Scientist: What is the target, and where does the binder sit?

Colleague: It is the bacterial phosphocarrier protein HPr. The binder, a nanobody, sits against its helices and neighbouring loops. All structures and binding effects here are computed, not measured.

Scientist: The target sequence is: MERTVKILNESGLHARPAALLVKTASQFKSDIKIEFNGNTLNAKSIMNVMSMGLRKDDEIKLIIDGPDAEEAMKALVELIESKFNEA

The starting nanobody, numbered sequentially rather than by an antibody scheme, is: QVQLQESGGGLVQPGSSLRLSCAASGFSFLLYNMHWVRQAPGKGPEWVSSIDPLGGTTNYATSVKGRFSISRDNPSKTLYLQMNSLRPEDSAVYYCARPTRILERTTDPREFYRGQGTQVTVSS

Backbone model:
């Protein structure tokens, strides 16, 4: 299951939203990967997520495979599109 | 469509315990702080308790602290309130409540979605 989403946060995916993304992804049994600029990284790894250096308006592809993939996709898309409840 | 359905209320004597449940659907439950709010006849809504999205932090109104315990089960999308040592002043309709935004930490009940409520009556 794949879906492209845009980072909307003015300061990009800095430490707070990165930690929230990792914590949320870690609640699911499915494998969750992020593809950006030809690199595919583990969404359940804070080191991987922070290393991507994602900025406002960057587009990422969420790649989710596993028994709860649909629920995971809905949660992660909602989290990203709400800007992690940042202004 | 956000749906919250409370259950577990009833008529009990002072000092009794009750456990309220709330079944949630129509939203990503694990992304929201969840709350219990109560309203006695002729009074405004009173915030009772909250729990953060993953269950690590709980908060309580002074009037219930030490007697009530909030919990959640994210896989089953269920919120709970364990009410111990009930008093007549705890009598109210109890509502399961969700803020309008994910991760929102306000306790202002005017900004919450609520279920239909479950009646708790404590009388001798």
């Amino acid at each position: 299951m794949e879906r492209t989403v845009k980072i909307l946060n003015e300061s990009g995916l800095h430490a707070r939203p990165a930690a929230l993304l990792v914590k949320t992804a870690s609640q699911f049994k499915s494998d969750i990967k992020i593809e950006f600029n030809g690199n595919t990284l583990n969404a359940k790894s804070i080191m991987n997520v922070m290393s991507m250096g994602l900025r406002k308006d960057d587009e990422i592809k969420l790649i989710i495979d596993g028994p709860d993939a649909e629920e995971a996709m809905k949660a992660l898309v909602e989290l990203i599109e709400s800007k992690f409840n940042e202004a | 469509q956000v749906q919250l359905q409370e259950s577990g209320g009833g008529l009990v004597q002072p000092g009794s315990s009750l456990r309220l449940s709330c079944a949630a659907s129509g939203f990503s439950f694990l992304l929201y702080n969840m709350h219990w709010v109560r309203q006695a006849p002729g009074k405004g809504p009173e915030w009772v308790s909250s729990i953060d999205p993953l269950g690590g932090t709980t908060n309580y109104a002074t009037s219930v602290k030490g007697r009530f315990s909030i919990s959640r089960d994210n896989p089953s999308k269920t919120l709970y309130l364990q009410m111990n040592s009930l008093r007549p002043e705890d009598s109210a309709v109890y509502y399961c409540a969700r803020p309008t935004r994910i991760l929102e930490r306000t306790t202002d009940p005017r900004e919450f979605y609520r279920g239909q409520g479950t009646q708790v009556t404590v009388s001798s």

The first trial is S28K/E104H. Binder S28, in CDR1, rests against target A75 and hydrogen-bonds to E78; binder E104, in CDR3, grazes target N85. Is this tolerated without losing predicted affinity?

Colleague: No, predicted affinity falls sharply. No reliable pose emerges, so contacts cannot explain why, though lysine may be too long here. The starting design remains the template, meaning the best so far.

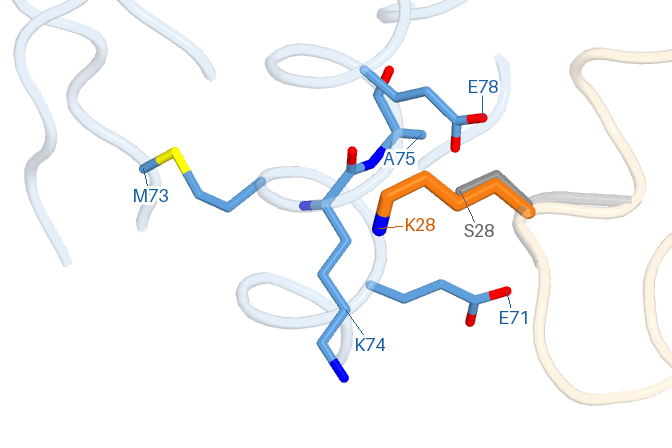
S28K overlaid on the earlier pose near target A75 and E78, with the old side chain gray, the new orange and target residues blue. Dashes in these pictures mark polar contacts in a single prediction; only those that persist from model to model count as bonds in the text.

Scientist: S28T/Y32F replaces two CDR1 residues that hydrogen-bond to target E78. Does the modelled binder stick better?

Colleague: Yes, predicted binding improves, and this becomes the template. T28 keeps serine's contacts, probably because it retains a hydroxyl. F32 makes no stable contact, and binder I102 stops packing against target E78. The contacts leave the gain unexplained.

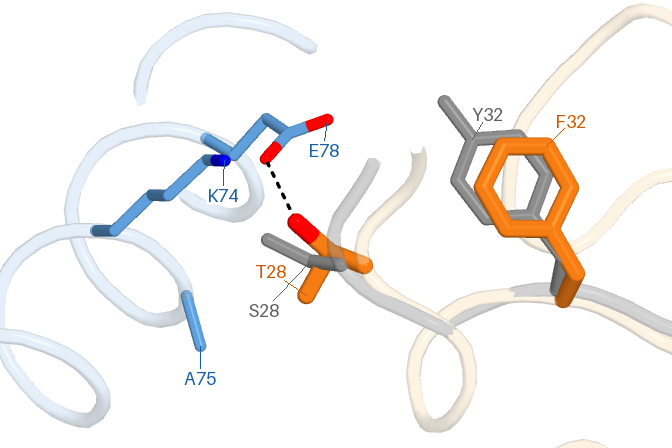
S28T/Y32F near target K74, A75 and E78.

Scientist: Binder L31 nestles against target A75, E78 and L79, and L54, in CDR2, against target K23 and Q27. After L31I/L54H, is it predicted to attach better?

Colleague: No, it is expected to attach far less well, with no dependable pose. Isoleucine's earlier branching or histidine's polar ring could disturb the packing.

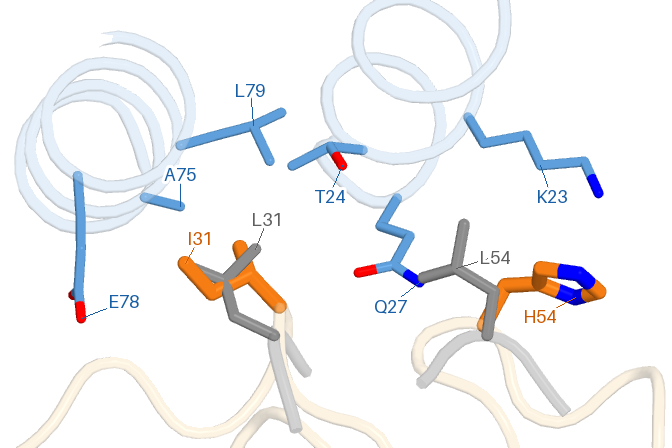
L31I/L54H near target K23, Q27, A75 and L79.

Scientist: T28H/L54N changes the threonine bonded to target E78 and the leucine against target K23 and Q27. Is computed binding gained or reduced?

Colleague: Greatly reduced, and the predicted placement is uncertain. Histidine may not reproduce the hydroxyl's bond, while asparagine offers less nonpolar surface.

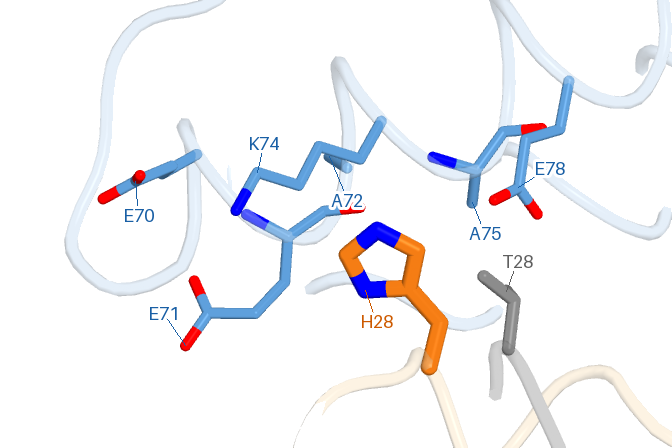
T28H near target K74, A75 and E78.

Scientist: Binder T28 meets target A75 and E78, and binder L30 leans on target F28. After T28S/L30F, how well is it expected to bind?

Colleague: Probably far less well; no convincing complex is predicted. Serine fits in the starting design, so the bulky phenylalanine is the likelier cause.

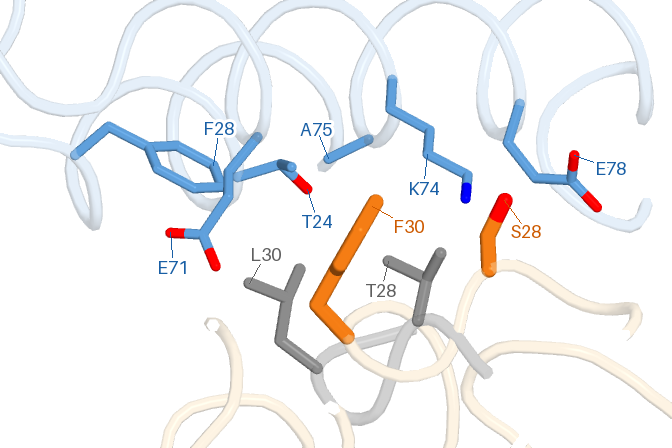
T28S/L30F near target F28, A75 and E78.

Scientist: In CDR3, L103 lies against target F84 and N85, and R105 sits near the similarly charged target R16. Does L103F/R105K make a weaker binder in the predictions?

Colleague: Yes, much weaker, with no settled pose computed. The rigid ring may fit poorly, and lysine keeps the potentially repulsive positive charge.

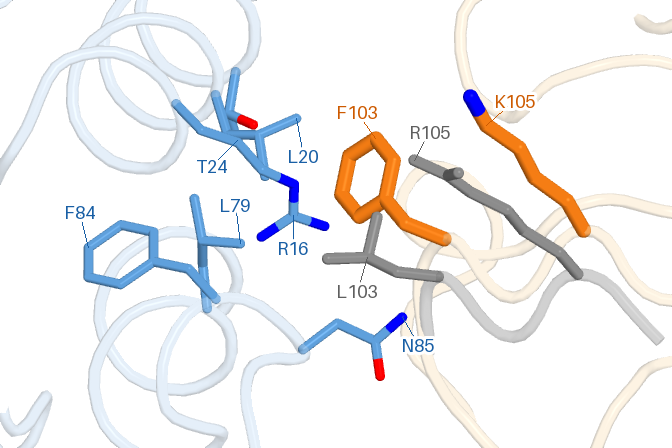
L103F/R105K near target R16, F84 and N85.

Scientist: L54Q/L103F/E104N alters the leucine on target K23 and Q27, the leucine on target F84 and N85, and the glutamate grazing N85. Is predicted affinity preserved?

Colleague: No, a large loss is predicted, without a reliable pose. Both a polar residue at 54 and F103 recur from earlier losses, so either could contribute.

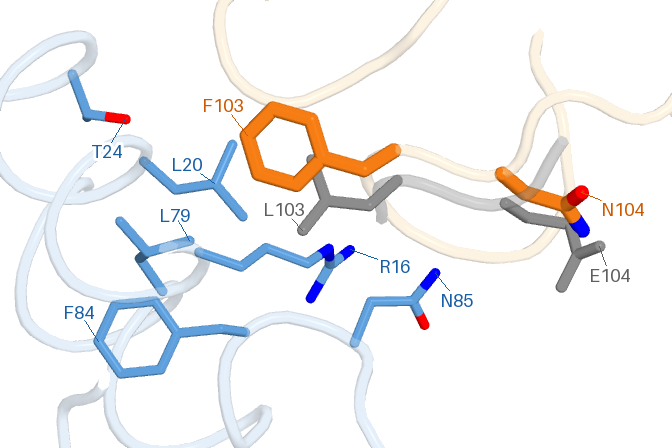
L103F/E104N near target L20, F84 and N85.

Scientist: L31M/L54T replaces the leucines covering target A75, E78 and L79, and target K23 and Q27. Does that improve modelled binding?

Colleague: No, modelled binding is far worse, and the placement unclear. Flexible methionine and short threonine may each fill leucine's space poorly.

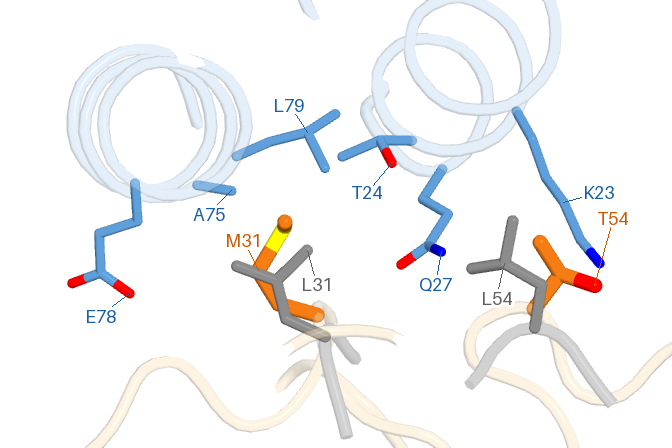
L31M/L54T near target K23, Q27, E78 and L79.

Scientist: Binder R101 brushes target N85, while binder I102 contacts target L79 and S82 and makes a backbone hydrogen bond with N85. Is attachment predicted to improve after R101P/I102L?

Colleague: No, predicted attachment is much poorer, with no trustworthy pose. Proline restricts the backbone and may bend CDR3 away from that bond.

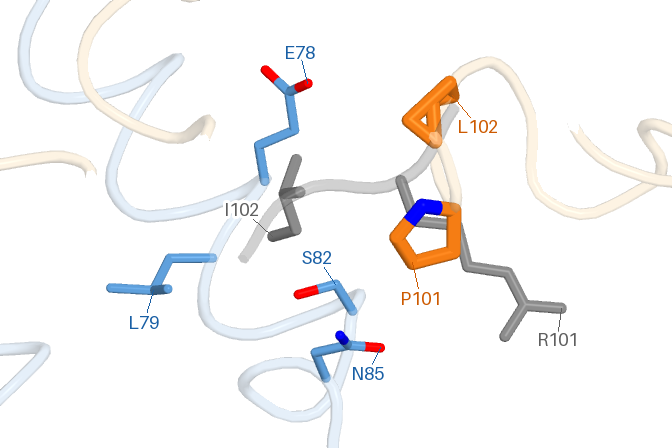
R101P/I102L overlaid on the earlier pose near target L79, S82 and N85.

Scientist: T28S/L30V trims the threonine at target A75 and E78 and the leucine at target F28. Is predicted binding gained or reduced?

Colleague: A gain is predicted, and this becomes the template. S28 keeps threonine's contacts, V30 meets both target Q27 and F28, and binder framework residue N74 gains a hydrogen bond to Q27. T28S/L30F differs only at 30, which suggests that a compact side chain suits this spot better than a ring.

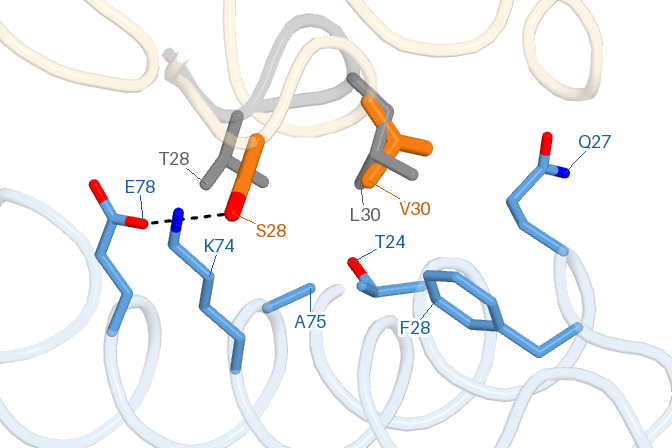
T28S/L30V near target Q27, F28, A75 and E78.

Scientist: Binder V30 touches target Q27 and F28; binder I102 now touches target E78, L79 and S82 and bonds to N85. After V30L/I102P, how well should it bind?

Colleague: Probably far less well, with no clear pose predicted. Earlier templates accommodate L30, which points toward proline: it lacks a backbone amide hydrogen and may distort the loop.

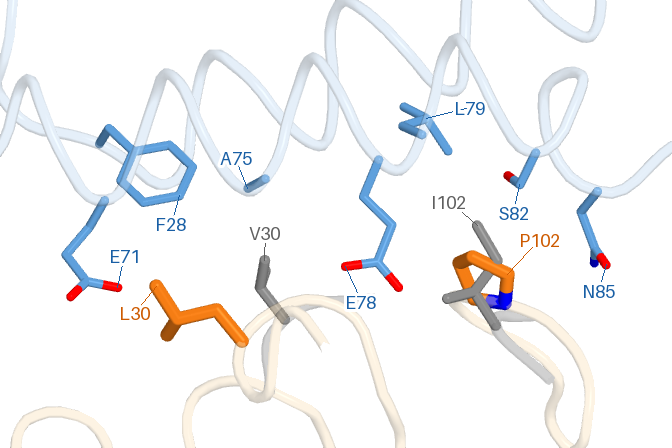
V30L/I102P near target F28, L79, S82 and N85.

Scientist: I102T/L103F/E104D changes that same isoleucine, the leucine on target F84 and N85, and the glutamate skimming N85. Does it weaken computed binding?

Colleague: Yes, computed binding is far weaker, and the pose unresolved. Threonine brings polarity to a packing position, and F103 again accompanies a loss, but neither is isolated.

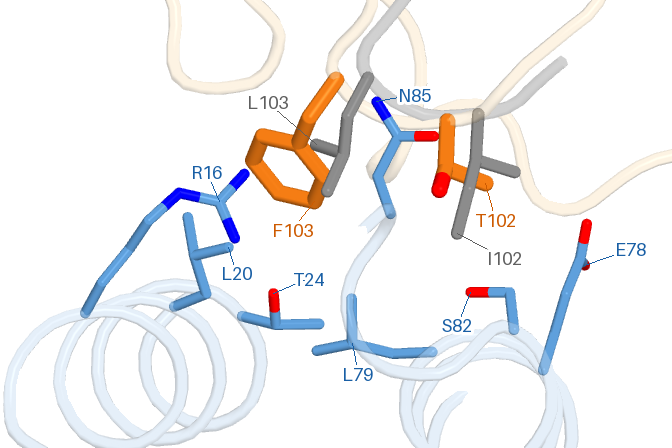
I102T/L103F near target L20, L79, S82 and N85.

Scientist: Binder G55, in CDR2, has no lasting contact, I102 lies along target E78, L79 and S82, and E104 grazes target N85. Does G55E/I102V/E104D make the modelled binder stick better?

Colleague: Yes, predicted binding improves, and all three replacements enter the template. E55 forms a salt bridge with target K23. V102 keeps the E78 contact and backbone bond to N85 but leaves L79 and S82, while D104 still grazes N85. Binder L103 shifts from target F84 and N85 to L20. The new charge pair plausibly helps, though its share cannot be separated.

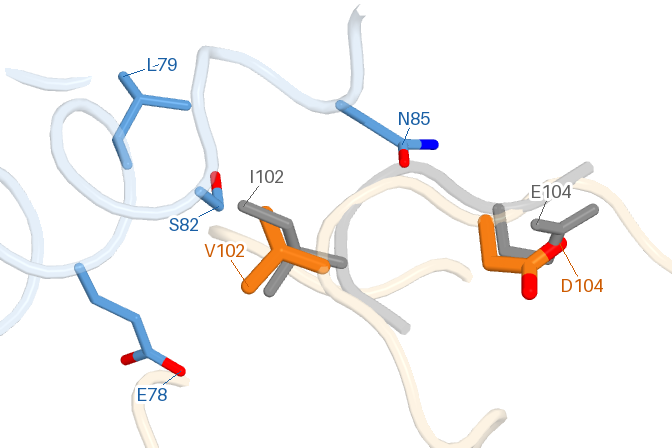
I102V/E104D near target E78, L79, S82 and N85.

Scientist: V30T/L54E/E55Y changes the valine on target Q27 and F28, the leucine on target K23 and Q27, and the glutamate paired with K23. Is it expected to attach better?

Colleague: No, far less well, with no credible pose predicted. Two nonpolar side chains turn polar, and moving the negative charge to 54 apparently fails to compensate.

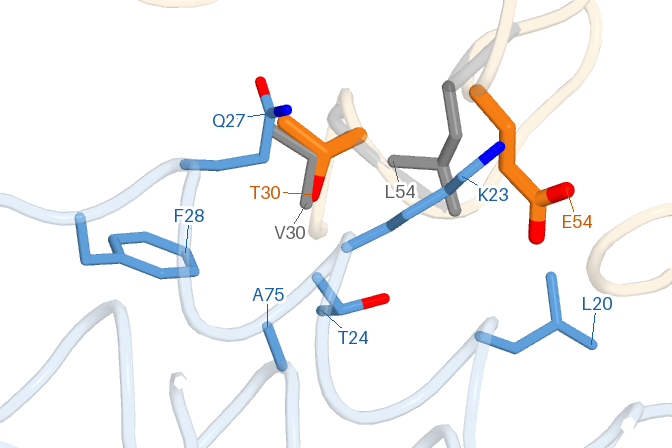
V30T/L54E overlaid on the earlier pose near target K23, Q27 and F28.

Scientist: Binder L31 sits against target A75, E78 and L79, and binder F32 just reaches E78. Is modelled binding gained or reduced with L31H/F32Y?

Colleague: Modelled binding is heavily reduced, leaving the placement uncertain. The starting design accommodates Y32, so polar histidine on a largely nonpolar patch is the stronger suspect.

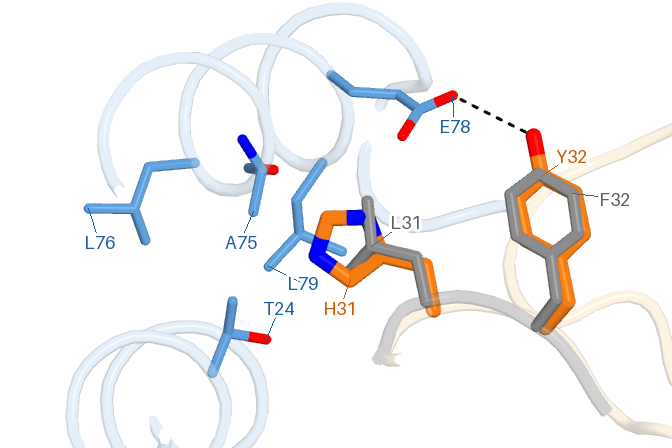
L31H/F32Y near target A75, E78 and L79.

Scientist: Binder S28 and R101 hydrogen-bond to target E78 and N85, respectively. After S28W/R101Y, how well is it predicted to bind?

Colleague: Probably much less well; no firm pose is computed. Tryptophan may crowd the helix, and both hydrogen bonds are at risk.

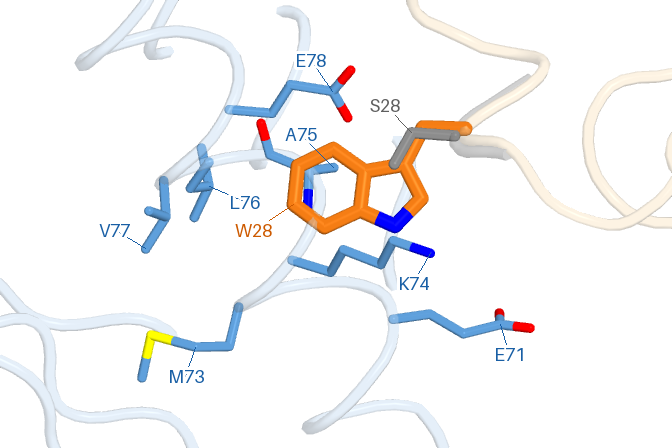
S28W overlaid on the earlier pose near target K74, A75 and E78.

Scientist: S28I/L31T/L54W replaces two residues meeting target A75 and E78, plus the leucine on target K23 and Q27. Is the predicted binder weaker?

Colleague: Yes, it is predicted to be far weaker, without a dependable pose. A lost hydroxyl at 28, less nonpolar surface at 31 and extra bulk at 54 could all matter.

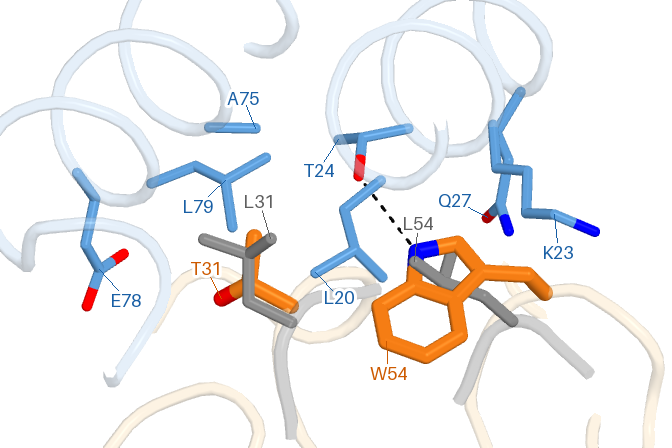
L31T/L54W near target K23, Q27, A75 and L79.

Scientist: Binder S28 touches target A75 and bonds to E78; binder V102 touches target E78 and bonds to N85. Is S28I/V102I tolerated without losing predicted affinity?

Colleague: No, predicted affinity drops, and the template stays. I28 lies against target K74, A75 and E78 but loses the hydrogen bond. I102 contacts target L79 and S82 and keeps the backbone bond. Since earlier templates carry I102, the missing hydroxyl at 28 is the likelier cause.

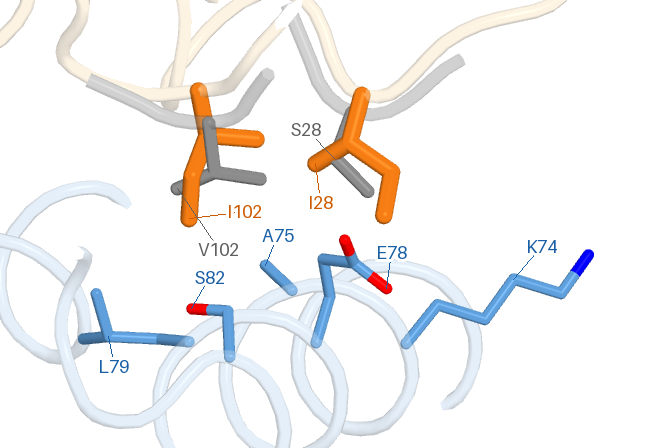
S28I/V102I near target A75, E78, L79 and S82.

Scientist: Which design ranks best overall?

Colleague: The one carrying L30V/Y32F/G55E/I102V/E104D, predicted to bind far better than the start, with a confidently modelled interface. Its sequence is: QVQLQESGGGLVQPGSSLRLSCAASGFSFVLFNMHWVRQAPGKGPEWVSSIDPLEGTTNYATSVKGRFSISRDNPSKTLYLQMNSLRPEDSAVYYCARPTRVLDRTTDPREFYRGQGTQVTVSS

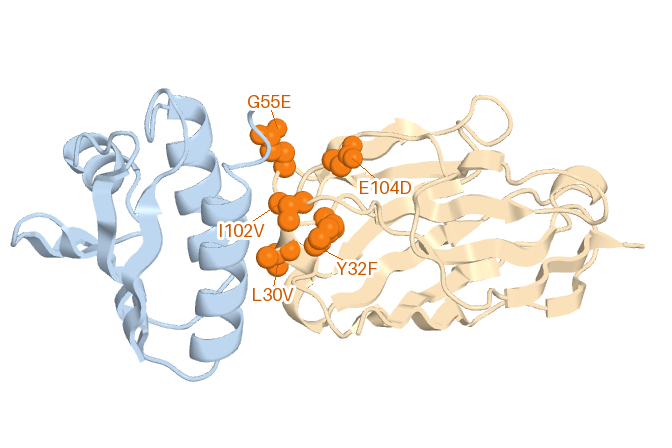
The whole final complex, with the target pale blue, the binder pale orange and side chains differing from the start as orange spheres.

Scientist: What does this target want from a binder?

Colleague: In CDR1, the predictions favor a small hydroxyl side chain at 28 for target E78, compact valine at 30 against target Q27 and F28, and leucine at 31 over target A75, E78 and L79. In CDR2, they favor leucine at 54 against target K23 and Q27, with glutamate at 55 pairing with that lysine.

In CDR3, the favored arrangement bonds to target N85 through R101 and a backbone hydrogen bond at 102, with valine or isoleucine there and leucine at 103 against target L20. The framework adds a hydrogen bond from N74 to target Q27 and a salt bridge from K77 to target E71.

The predictions disfavor designs with large residues at 28, phenylalanine at 30 or 103, proline at 101 or 102, or the tried replacements of L31 and L54. Because every trial combines replacements, these preferences for individual positions remain inferences.